# Side-chain chemistry of an antibody Fv against a bacterial DUF3703 domain-containing protein

The surface this Fv covered on the DUF3703 domain-containing protein was mostly helical. It combined an N-terminal stretch rich in histidine, glutamine and charged residues, an exposed phenylalanine, and a C-terminal patch of glutamates and leucines.

Target sequence: MTPKLRQHFEHELRQSREAETRGDPGSAWTFLERAHILSQAHAGPHLRVHCAMFAFAWRTRNPRELLGQLPRILLAGPGSMFGRAPLGNTGGANVGIFTPMPIPEELQALLRDS

Starting Fv: VH: QVQLQESGPGLVKPSETLSLTCTVSGFSINGYSLHWVRQAPGKGLEWLGVIYYNGRTHYNTPFTSRLTISVDTSKNQFSLKLSSVTAADTAVYYCARQDVYGLEHWGQGTLVTVSS VL: EIVLTQSPDFQSVTPKEKVTITCRASQSVYDDLHWYQQKPDQSPKLLIKHAKYLESGIPSRFSGSGSGTDFTLTINSLEAEDAATYYCQQDYTTLWTFGQGTKLEIK

The predicted pose of the binder on its target:
Amino acid sequence: MTPKLRQHFEHELRQSREAETRGDPGSAWTFLERAHILSQAHAGPHLRVHCAMFAFAWRTRNPRELLGQLPRILLAGPGSMFGRAPLGNTGGANVGIFTPMPIPEELQALLRDS
Amino acid sequence: QVQLQESGPGLVKPSETLSLTCTVSGFSINGYSLHWVRQAPGKGLEWLGVIYYNGRTHYNTPFTSRLTISVDTSKNQFSLKLSSVTAADTAVYYCARQDVYGLEHWGQGTLVTVSS
Amino acid sequence: EIVLTQSPDFQSVTPKEKVTITCRASQSVYDDLHWYQQKPDQSPKLLIKHAKYLESGIPSRFSGSGSGTDFTLTINSLEAEDAATYYCQQDYTTLWTFGQGTKLEIK
């Protein structure tokens, strides 16, 4: 992960925690989804986002998301290492683990530069 | 080329709702986060809020009860409504597009005066 | 809320001189600070993103430095067209804030 991409990735994670702290879990999840999209090609960051999604599901008492994140945590490293991560996937239990999805244009520019 | 243009009434009476539209061209608004910023005459810039590409909004603290930002994807437009205005809401209002960092593309601004 | 305090508020400057504008944040914003230029009767224009990276098309006489709480915008050889108001802005938090502005005028 390039320094520029890592800095933006860390920014999304900070935005997620801030939104949760101010009582906006919907926006917090949106920032986690953005972090997931940015991290998919990089095993460490990819795993880290799924751990954050698991922790978020724990704090928000969402058992369906908790259970969905376990296989994603197990698959994040291998998926990224072998180029098998589905591009644009938002990372939540509400989408298929292997489902590609459109990348928002503002994130596409950052990914092209990395 | 990326362009943003604000439009709406230049005069609004106190206690009424200020309503502005930003028309964009050169990009699809459902791919970007979009912001409103204002500037009272002779004063600095004040961030009002954002609508993210997924439709979620976030507003600056003083405006959370009065501000609504919305999008019309079919018209490639997004809008601002600010209710219960006072003379303190007199400002030039800018729409802007968020790129990777900061606000790279701005509209030209439109002055809205709140006066009886 | 993160307050950004710029210094000075106003500066009258001779062309060709070096100009330094500072921005101090009330808490660390790391590198998430950007600089804008606003000429009279114009929209703001992004100059420097992420504390130190020049936006495309911005003259190399502009530079930015700093991190954490203390940031500096430098114009190494002021030109007449640089007469404007300059703002710093942070997006470290979801509540974006601007500094109060620094107005530069030509003597």
């Amino acid at each position: 992960m390039t320094p520029k991409l890592r800095q933006h990735f860390e920014h999304e994670l900070r935005q997620s925690r801030e939104a949760e702290t101010r009582g906006d879990p919907g926006s917090a999840w949106t920032f986690l989804e953005r972090a997931h999209i940015l991290s998919q090609a990089h095993a460490g960051p990819h795993l880290r986002v799924h751990c954050a999604m698991f922790a978020f599901a724990w704090r928000t008492r969402n058992p369906r998301e908790l259970l969905g994140q376990l296989p994603r945590i197990l698959l994040a490293g291998p998926g990224s290492m072998f180029g098998r991560a589905p591009l644009g996937n938002t990372g939540g239990a509400n989408v298929g683990i292997f489902t590609p999805m459109p990348i928002p244009e503002e994130l596409q520019a950052l990914l092209r530069d990395s | 080329q990326v362009q943003l243009q604000e439009s709406g009434p230049g005069l609004v009476k106190p206690s009424e709702t200020l309503s502005l539209t930003c028309t964009v061209s050169g990009f699809s608004i459902n791919g970007y986060s979009l912001h409103w910023v204002r500037q009272a005459p002779g004063k600095g810039l004040e961030w009002l809020g954002v609508i993210y590409y997924n439709g979620r909004t976030h507003y600056n603290t003083p405006f959370t009860s009065r501000l609504t930002i919305s999008v019309d994807t079919s018209k490639n437009q997004f809008s601002l409504k600010l209710s219960s205005v006072t003379a303190a809401d007199t400002a030039v209002y800018y729409c802007a597009r968020q790129d990777v960092y900061g606000l790279e593309h701005w509209g030209q601004g439109t002055l809205v005066t709140v006066s009886s | 809320e993160i307050v950004l305090t710029q210094s000075p508020d106003f500066q009258s400057v001779t062309p060709k001189e070096k100009v330094t504008i500072t921005c101090r944040a009330s808490q660390s914003v790391y590198d998430d600070l950007h600089w804008y230029q606003q000429k009279p009767d114009q929209s703001p224009k992004l100059l420097i993103k992420h504390a130190k990276y020049l936006e495309s098309g911005i003259p190399s006489r502009f530079s930015g430095s700093g991190s954490g709480t203390d940031f500096t915008l430098t114009i190494n050889s002021l030109e007449a067209e640089d007469a404007a108001t300059y703002y710093c802005q942070q997006d470290y938090t979801t509540l974006w804030t601007f500094g109060q502005g620094t107005k530069l005028e030509i003597k």

None of these binders was made or tested, so all structures and outcomes are predictions. Numbering is sequential along each chain. Binder residues are marked VH or VL, and unmarked numbered residues are the target's. Each candidate was built on and compared with the parent sequence, the best design up to that point.

## VH Y to L at position 101, VL T to S at position 93

VH Y101 rested against H8, and VL T93 against E18. Modelling placed this candidate above the parent sequence, and both mutations were kept. Leucine reached H11 as well as H8, while serine added a hydrogen bond to E18. Either could explain the gain.

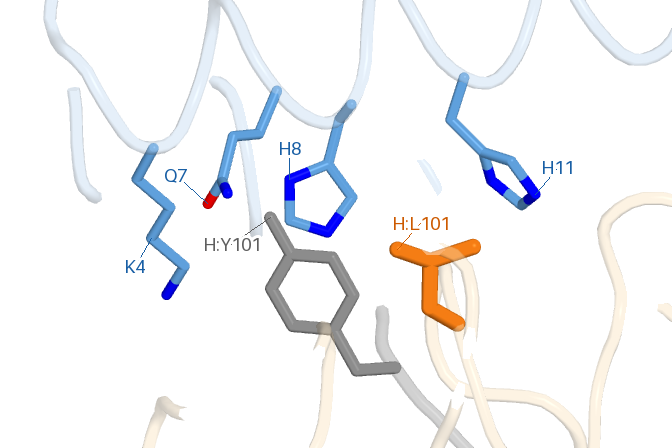
VH Y to L at position 101 near target H8 and H11, with the old side chain gray, the new orange and target residues blue. The close-ups each come from a single predicted structure, whose polar contacts are dashed; the text goes by what most predictions agree on, which may be fewer bonds.

## VH Y to H at position 53, VH R to S at position 56

VH Y53 hydrogen-bonded to R34 and lay against it, P104 and E106. VH R56 paired with D24 and contacted G26 and S27. The predicted interface was likely worse than the parent's. Histidine held R34 and P104 but missed E106, and serine only grazed T30, suggesting insufficient reach.

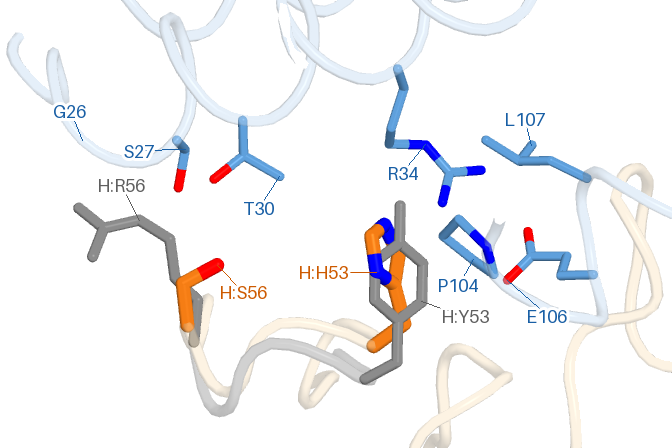
VH Y to H at position 53 and R to S at position 56, near target G26, R34 and P104.

## VH G to Y at position 31, VL T to S at position 94

VH G31 made backbone-to-backbone hydrogen bonds with E105 and E106. VL T94 bonded to E18 and R22 and touched F31. Predicted affinity fell far behind the parent's. No reliable pose emerged, so contacts could not explain the drop.

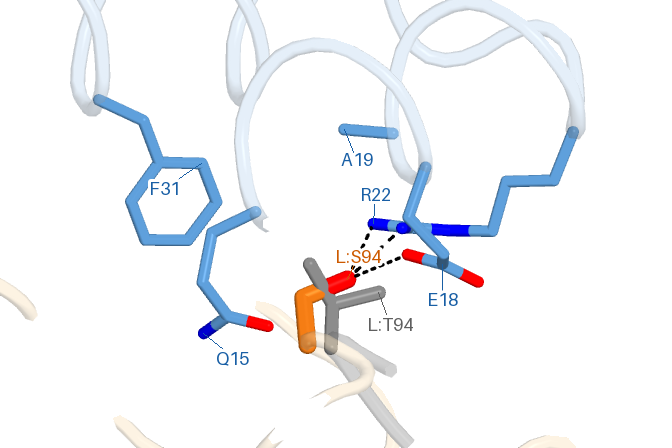
VL T to S at position 94, near target E18, R22 and F31.

## VH V to P at position 100

VH V100 sat against H8 and L110. This mutation was predicted to enhance affinity and was carried forward. Proline kept both contacts and added E106. Its ring may also have steadied CDR-H3 in a suitable shape.

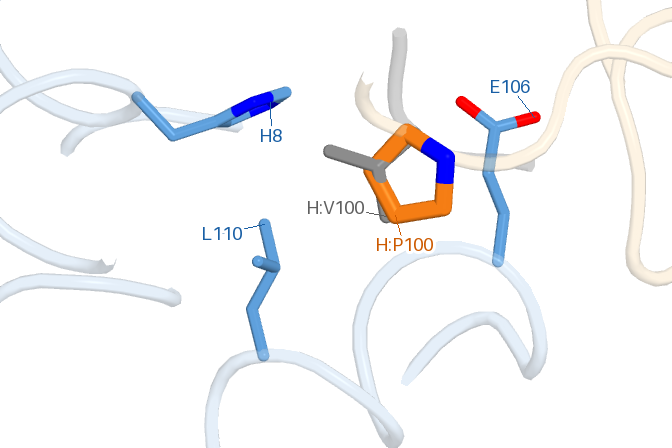
VH V to P at position 100, near target H8, E106 and L110.

## VH Y to K at position 32

VH Y32 lay across E105 and E106. The calculation put this candidate below the parent sequence. Lysine formed a salt bridge with E105 but left E106, and VH G31 lost its backbone bond to E106. Covering both glutamates apparently mattered more than pairing charges with one.

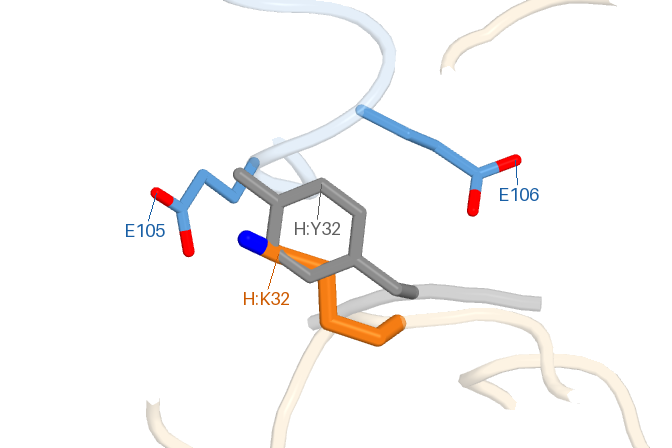
VH Y to K at position 32, near target E105 and E106.

## VH Y to Q at position 53, VH P to T at position 100

VH Y53 spanned R34, P104 and E106, while VH P100 met H8, E106 and L110. The computed interface was far worse than the parent's. Removing two rings may have cost packing, but there was no dependable pose to confirm it.

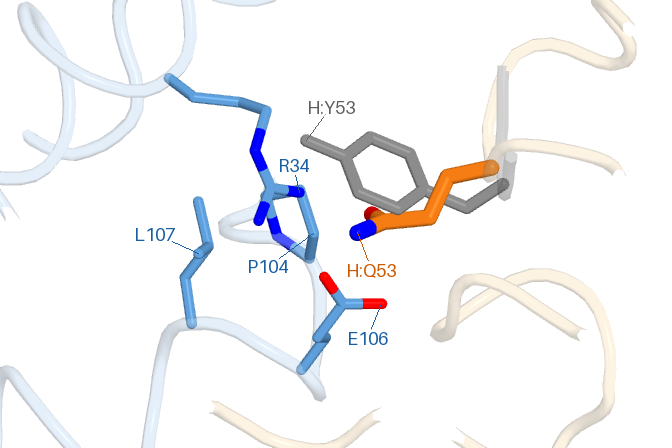
VH Y to Q at position 53, overlaid on the parent's pose near target R34, P104 and E106.

## VH Y to A at position 53, VL S to F at position 93

VH Y53 hydrogen-bonded to R34, and VL S93 to E18. Expected affinity trailed the parent's by a wide margin. Neither new side chain could make those bonds, although the pose was too uncertain to assign a cause.

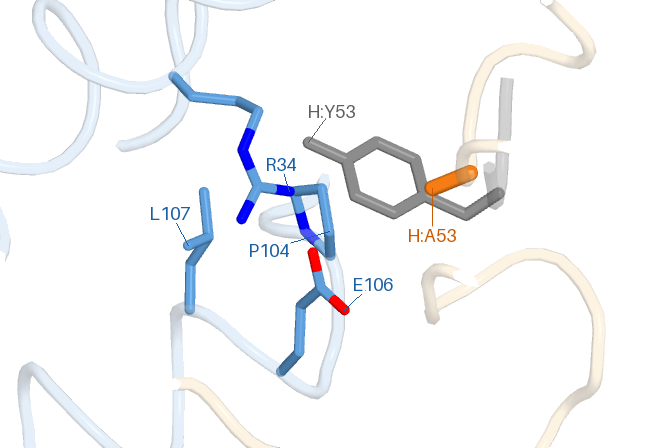
VH Y to A at position 53, near target R34, P104 and E106.

## VL D to Y at position 31, VL Y to T at position 92

VL D31 bonded to Q7 and formed a salt bridge with R14, which VL Y92 also touched. The pair was predicted to reduce affinity. Both replacements merely brushed the target, so losing the hold on Q7 and R14 was a plausible cause.

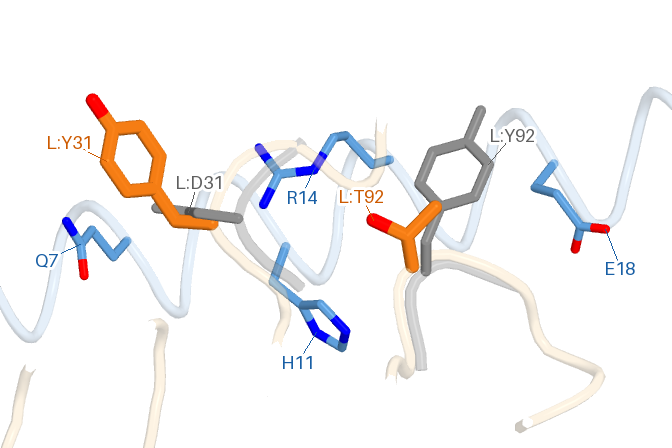
VL D to Y at position 31 and Y to T at position 92, near target Q7 and R14.

## VH Q to T at position 98, VH P to A at position 100

Both original residues contacted E106, and VH P100 also met H8 and L110. The candidate ranked below the parent sequence in modelling. Threonine hardly reached E106, and alanine retained only L110. The smaller side chains probably left this patch underfilled.

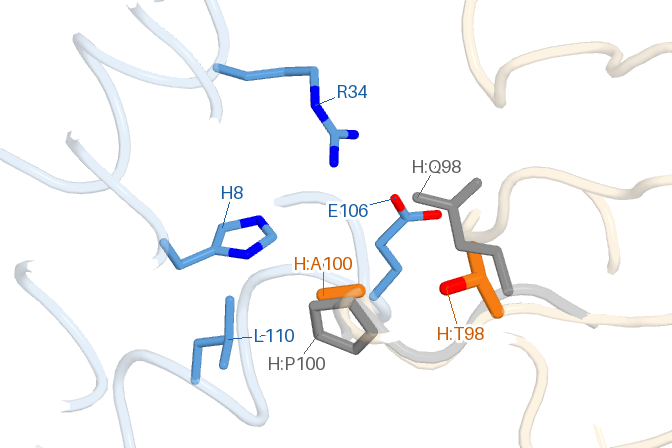
VH Q to T at position 98 and P to A at position 100, near target H8, E106 and L110.

## VL S to R at position 93

VL S93 touched E18 and hydrogen-bonded to it. With arginine, the modelled interface was likely poorer than the parent's. Despite its complementary charge, arginine only leaned on E18, and VL D91 lost bonds to H11 and Q15. The added bulk may have displaced CDR-L3.

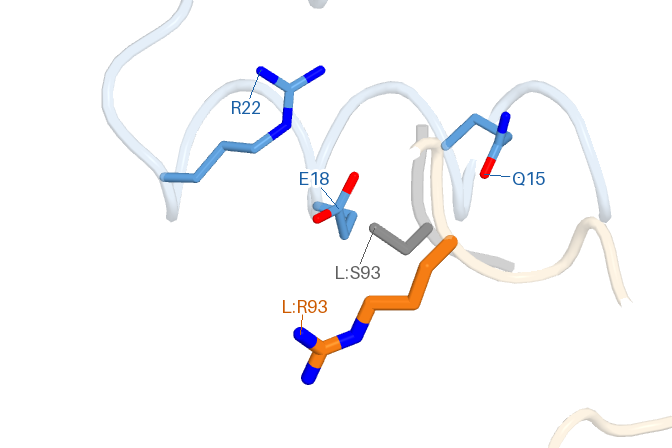
VL S to R at position 93, near target Q15, E18 and R22.

## VL D to N at position 31, VL T to I at position 94

VL D31 engaged Q7 and R14, while VL T94 bonded to E18 and R22 and touched F31. Predicted affinity exceeded the parent's, and both mutations were retained.

Asparagine hydrogen-bonded to Q7 and R14. Isoleucine kept the backbone bond to E18 and nestled against A19, R22 and F31. Nonpolar packing may have outweighed the lost hydroxyl bonds, although neither mutation was tried alone.

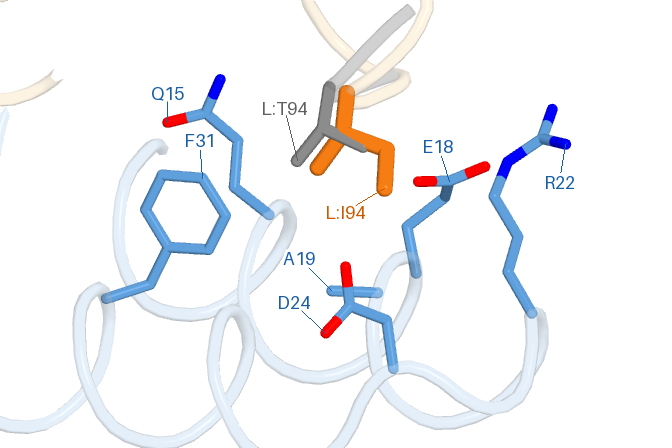
VL T to I at position 94, near target A19, R22 and F31.

## VH S to K at position 33, VH Y to V at position 52

VH S33 bonded to E106 through both backbone and side chain, and VH Y52 rested on F31. These mutations sharply reduced computed affinity. Lysine put a positive charge beside R34, valine made no lasting contact, and neighbors lost contacts with E105 and E106. Repulsion and lost packing could both have contributed.

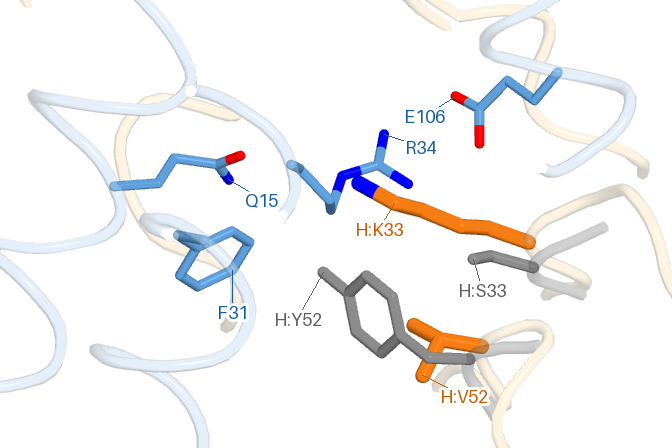
VH S to K at position 33 and Y to V at position 52, near target F31, R34 and E106.

## VH Y to H at position 32, VL D to N at position 91

VH Y32 covered E105 and E106, and VL D91 bonded to H11 and Q15. Modelling placed this candidate about level with the parent sequence, which stayed unchanged. Histidine still covered both glutamates. Asparagine kept the Q15 backbone bond and touched H11 without bonding, so preserved packing may have sufficed.

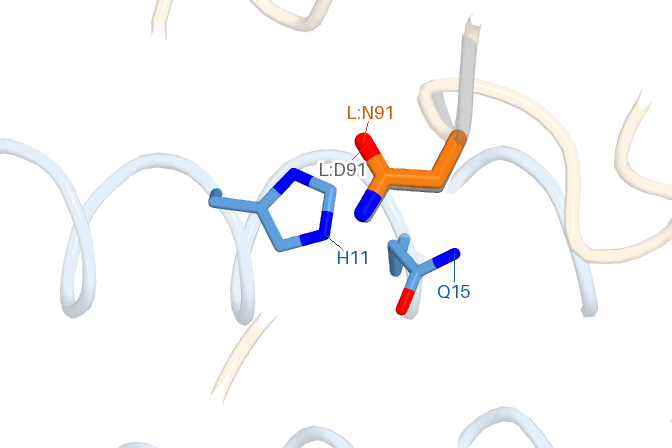
VL D to N at position 91, near target H11 and Q15.

## VH H to N at position 58, VL D to L at position 32

VH H58 only skimmed D24 and S27. VL D32 bonded to H11 and formed a salt bridge with R14. The predicted interface was likely better than the parent's, and both mutations went forward.

Asparagine had no stable contact, and leucine simply lay against H11. VL I94 gained packing with Q15 and E18, while some VH contacts disappeared. The contacts did not clearly explain the gain, though leucine may have avoided the cost of burying a charge.

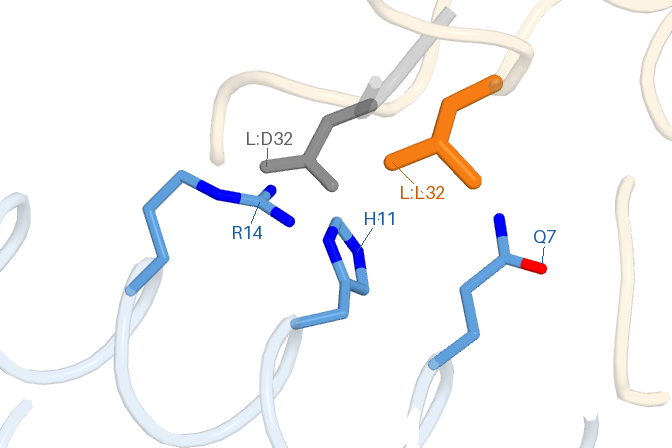
VL D to L at position 32, near target H11 and R14.

## VL I to A at position 94

VL I94 fitted among Q15, E18, A19, R22 and F31. With alanine, expected affinity dropped far below the parent's. Only F31 remained in contact with this residue. As a single mutation, it argued strongly for filling that space.

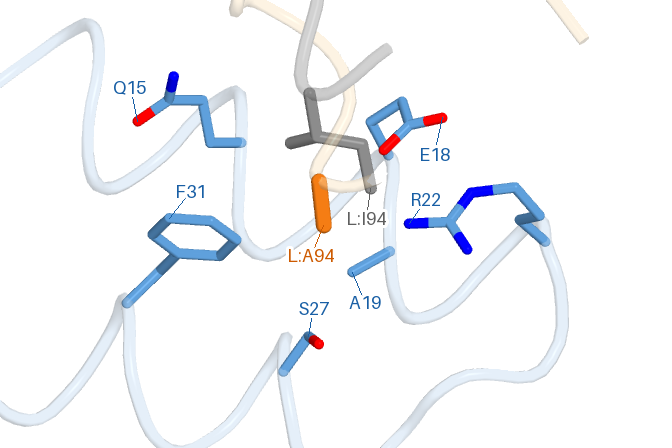
VL I to A at position 94, near target A19, R22 and F31.

## VL N to E at position 31

VL N31 hydrogen-bonded to Q7. The mutation was predicted to weaken binding. Glutamate lost the bond and scarcely touched Q7. Since aspartate had made that bond earlier, length seemed a likelier problem than charge.

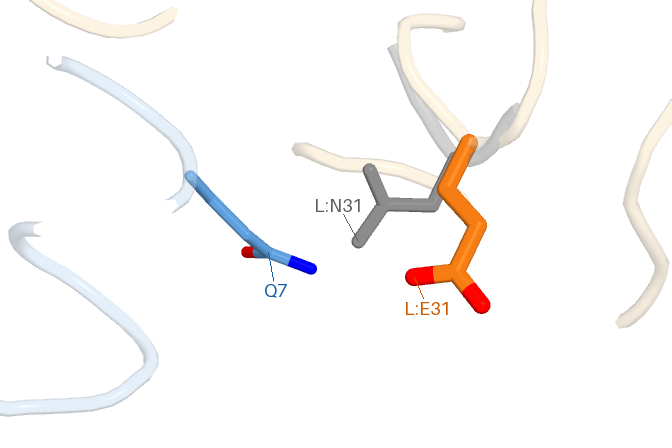
VL N to E at position 31, near target Q7.

## VH Y to T at position 53, VL L to Y at position 95

VH Y53 held R34 and P104, and VL L95 touched R22. The calculation ranked this candidate beneath the parent sequence. Threonine kept only P104, while the new tyrosine still met R22. Losing R34 was the more evident explanation, though it was not isolated.

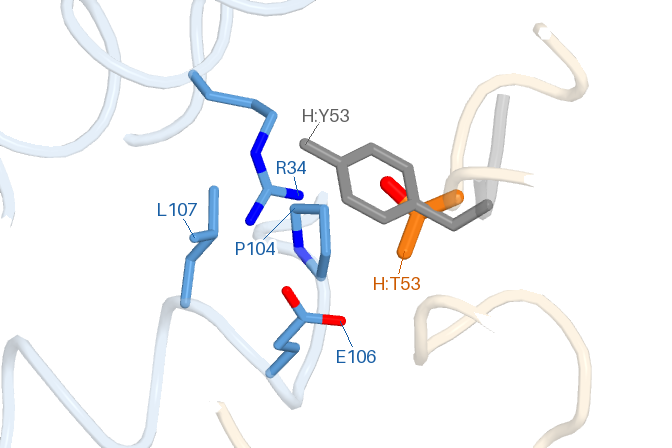
VH Y to T at position 53, near target R34 and P104.

## VH S to V at position 33, VL Y to F at position 92

VH S33 hydrogen-bonded to E106, and VL Y92 lay along R14. The modelled interface was much worse than the parent's. Phenylalanine preserved the R14 contact, but valine lost the E106 bonds and VH Y53 no longer packed against R34. That pointed toward the VH mutation without proving it responsible.

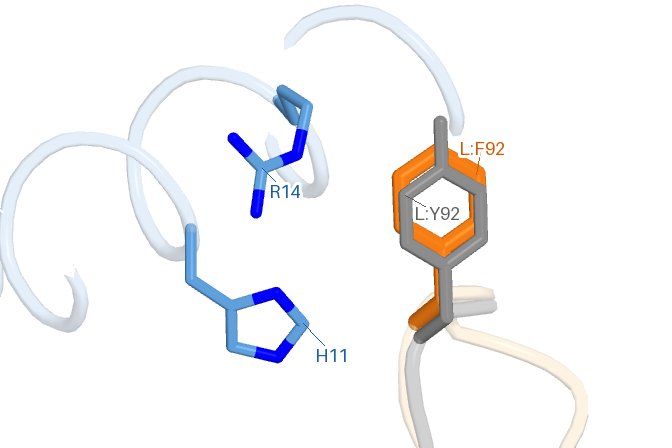
VL Y to F at position 92, near target H11 and R14.

## The best design and what the predictions favored

The best candidate was the one that added VH N58 and VL L32 to the earlier VH P100, VH L101, VL N31, VL S93 and VL I94. Its predicted binding was far better than the start's, and its interface was modelled with confidence.

Final Fv: VH: QVQLQESGPGLVKPSETLSLTCTVSGFSINGYSLHWVRQAPGKGLEWLGVIYYNGRTNYNTPFTSRLTISVDTSKNQFSLKLSSVTAADTAVYYCARQDPLGLEHWGQGTLVTVSS VL: EIVLTQSPDFQSVTPKEKVTITCRASQSVYNLLHWYQQKPDQSPKLLIKHAKYLESGIPSRFSGSGSGTDFTLTINSLEAEDAATYYCQQDYSILWTFGQGTKLEIK

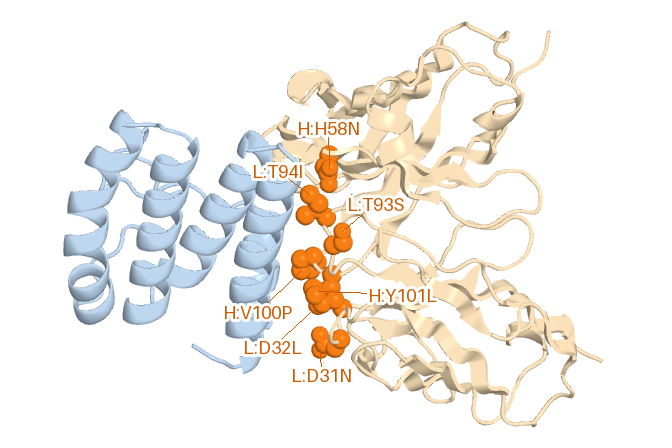
The final complex, with the target pale blue, the binder pale orange and side chains differing from the start as orange spheres.

Around target R34, E105 and E106, the predictions favored glycine at VH 31, a ring at VH 32, a small hydrogen-bonding residue at VH 33 and tyrosine at VH 53, though much of that evidence came from paired mutations. Proline at VH 100 and leucine at VH 101 suited the surface running from L110 to H8.

On the VL side, they favored a bulky aliphatic residue at 94, serine at 93 for E18, a short polar side chain at 31 for Q7, leucine at 32 against H11 and an aromatic ring at 92 along R14. They disfavored shrinking VL 94 or VH 53, and adding long positive side chains simply because a target glutamate lay nearby.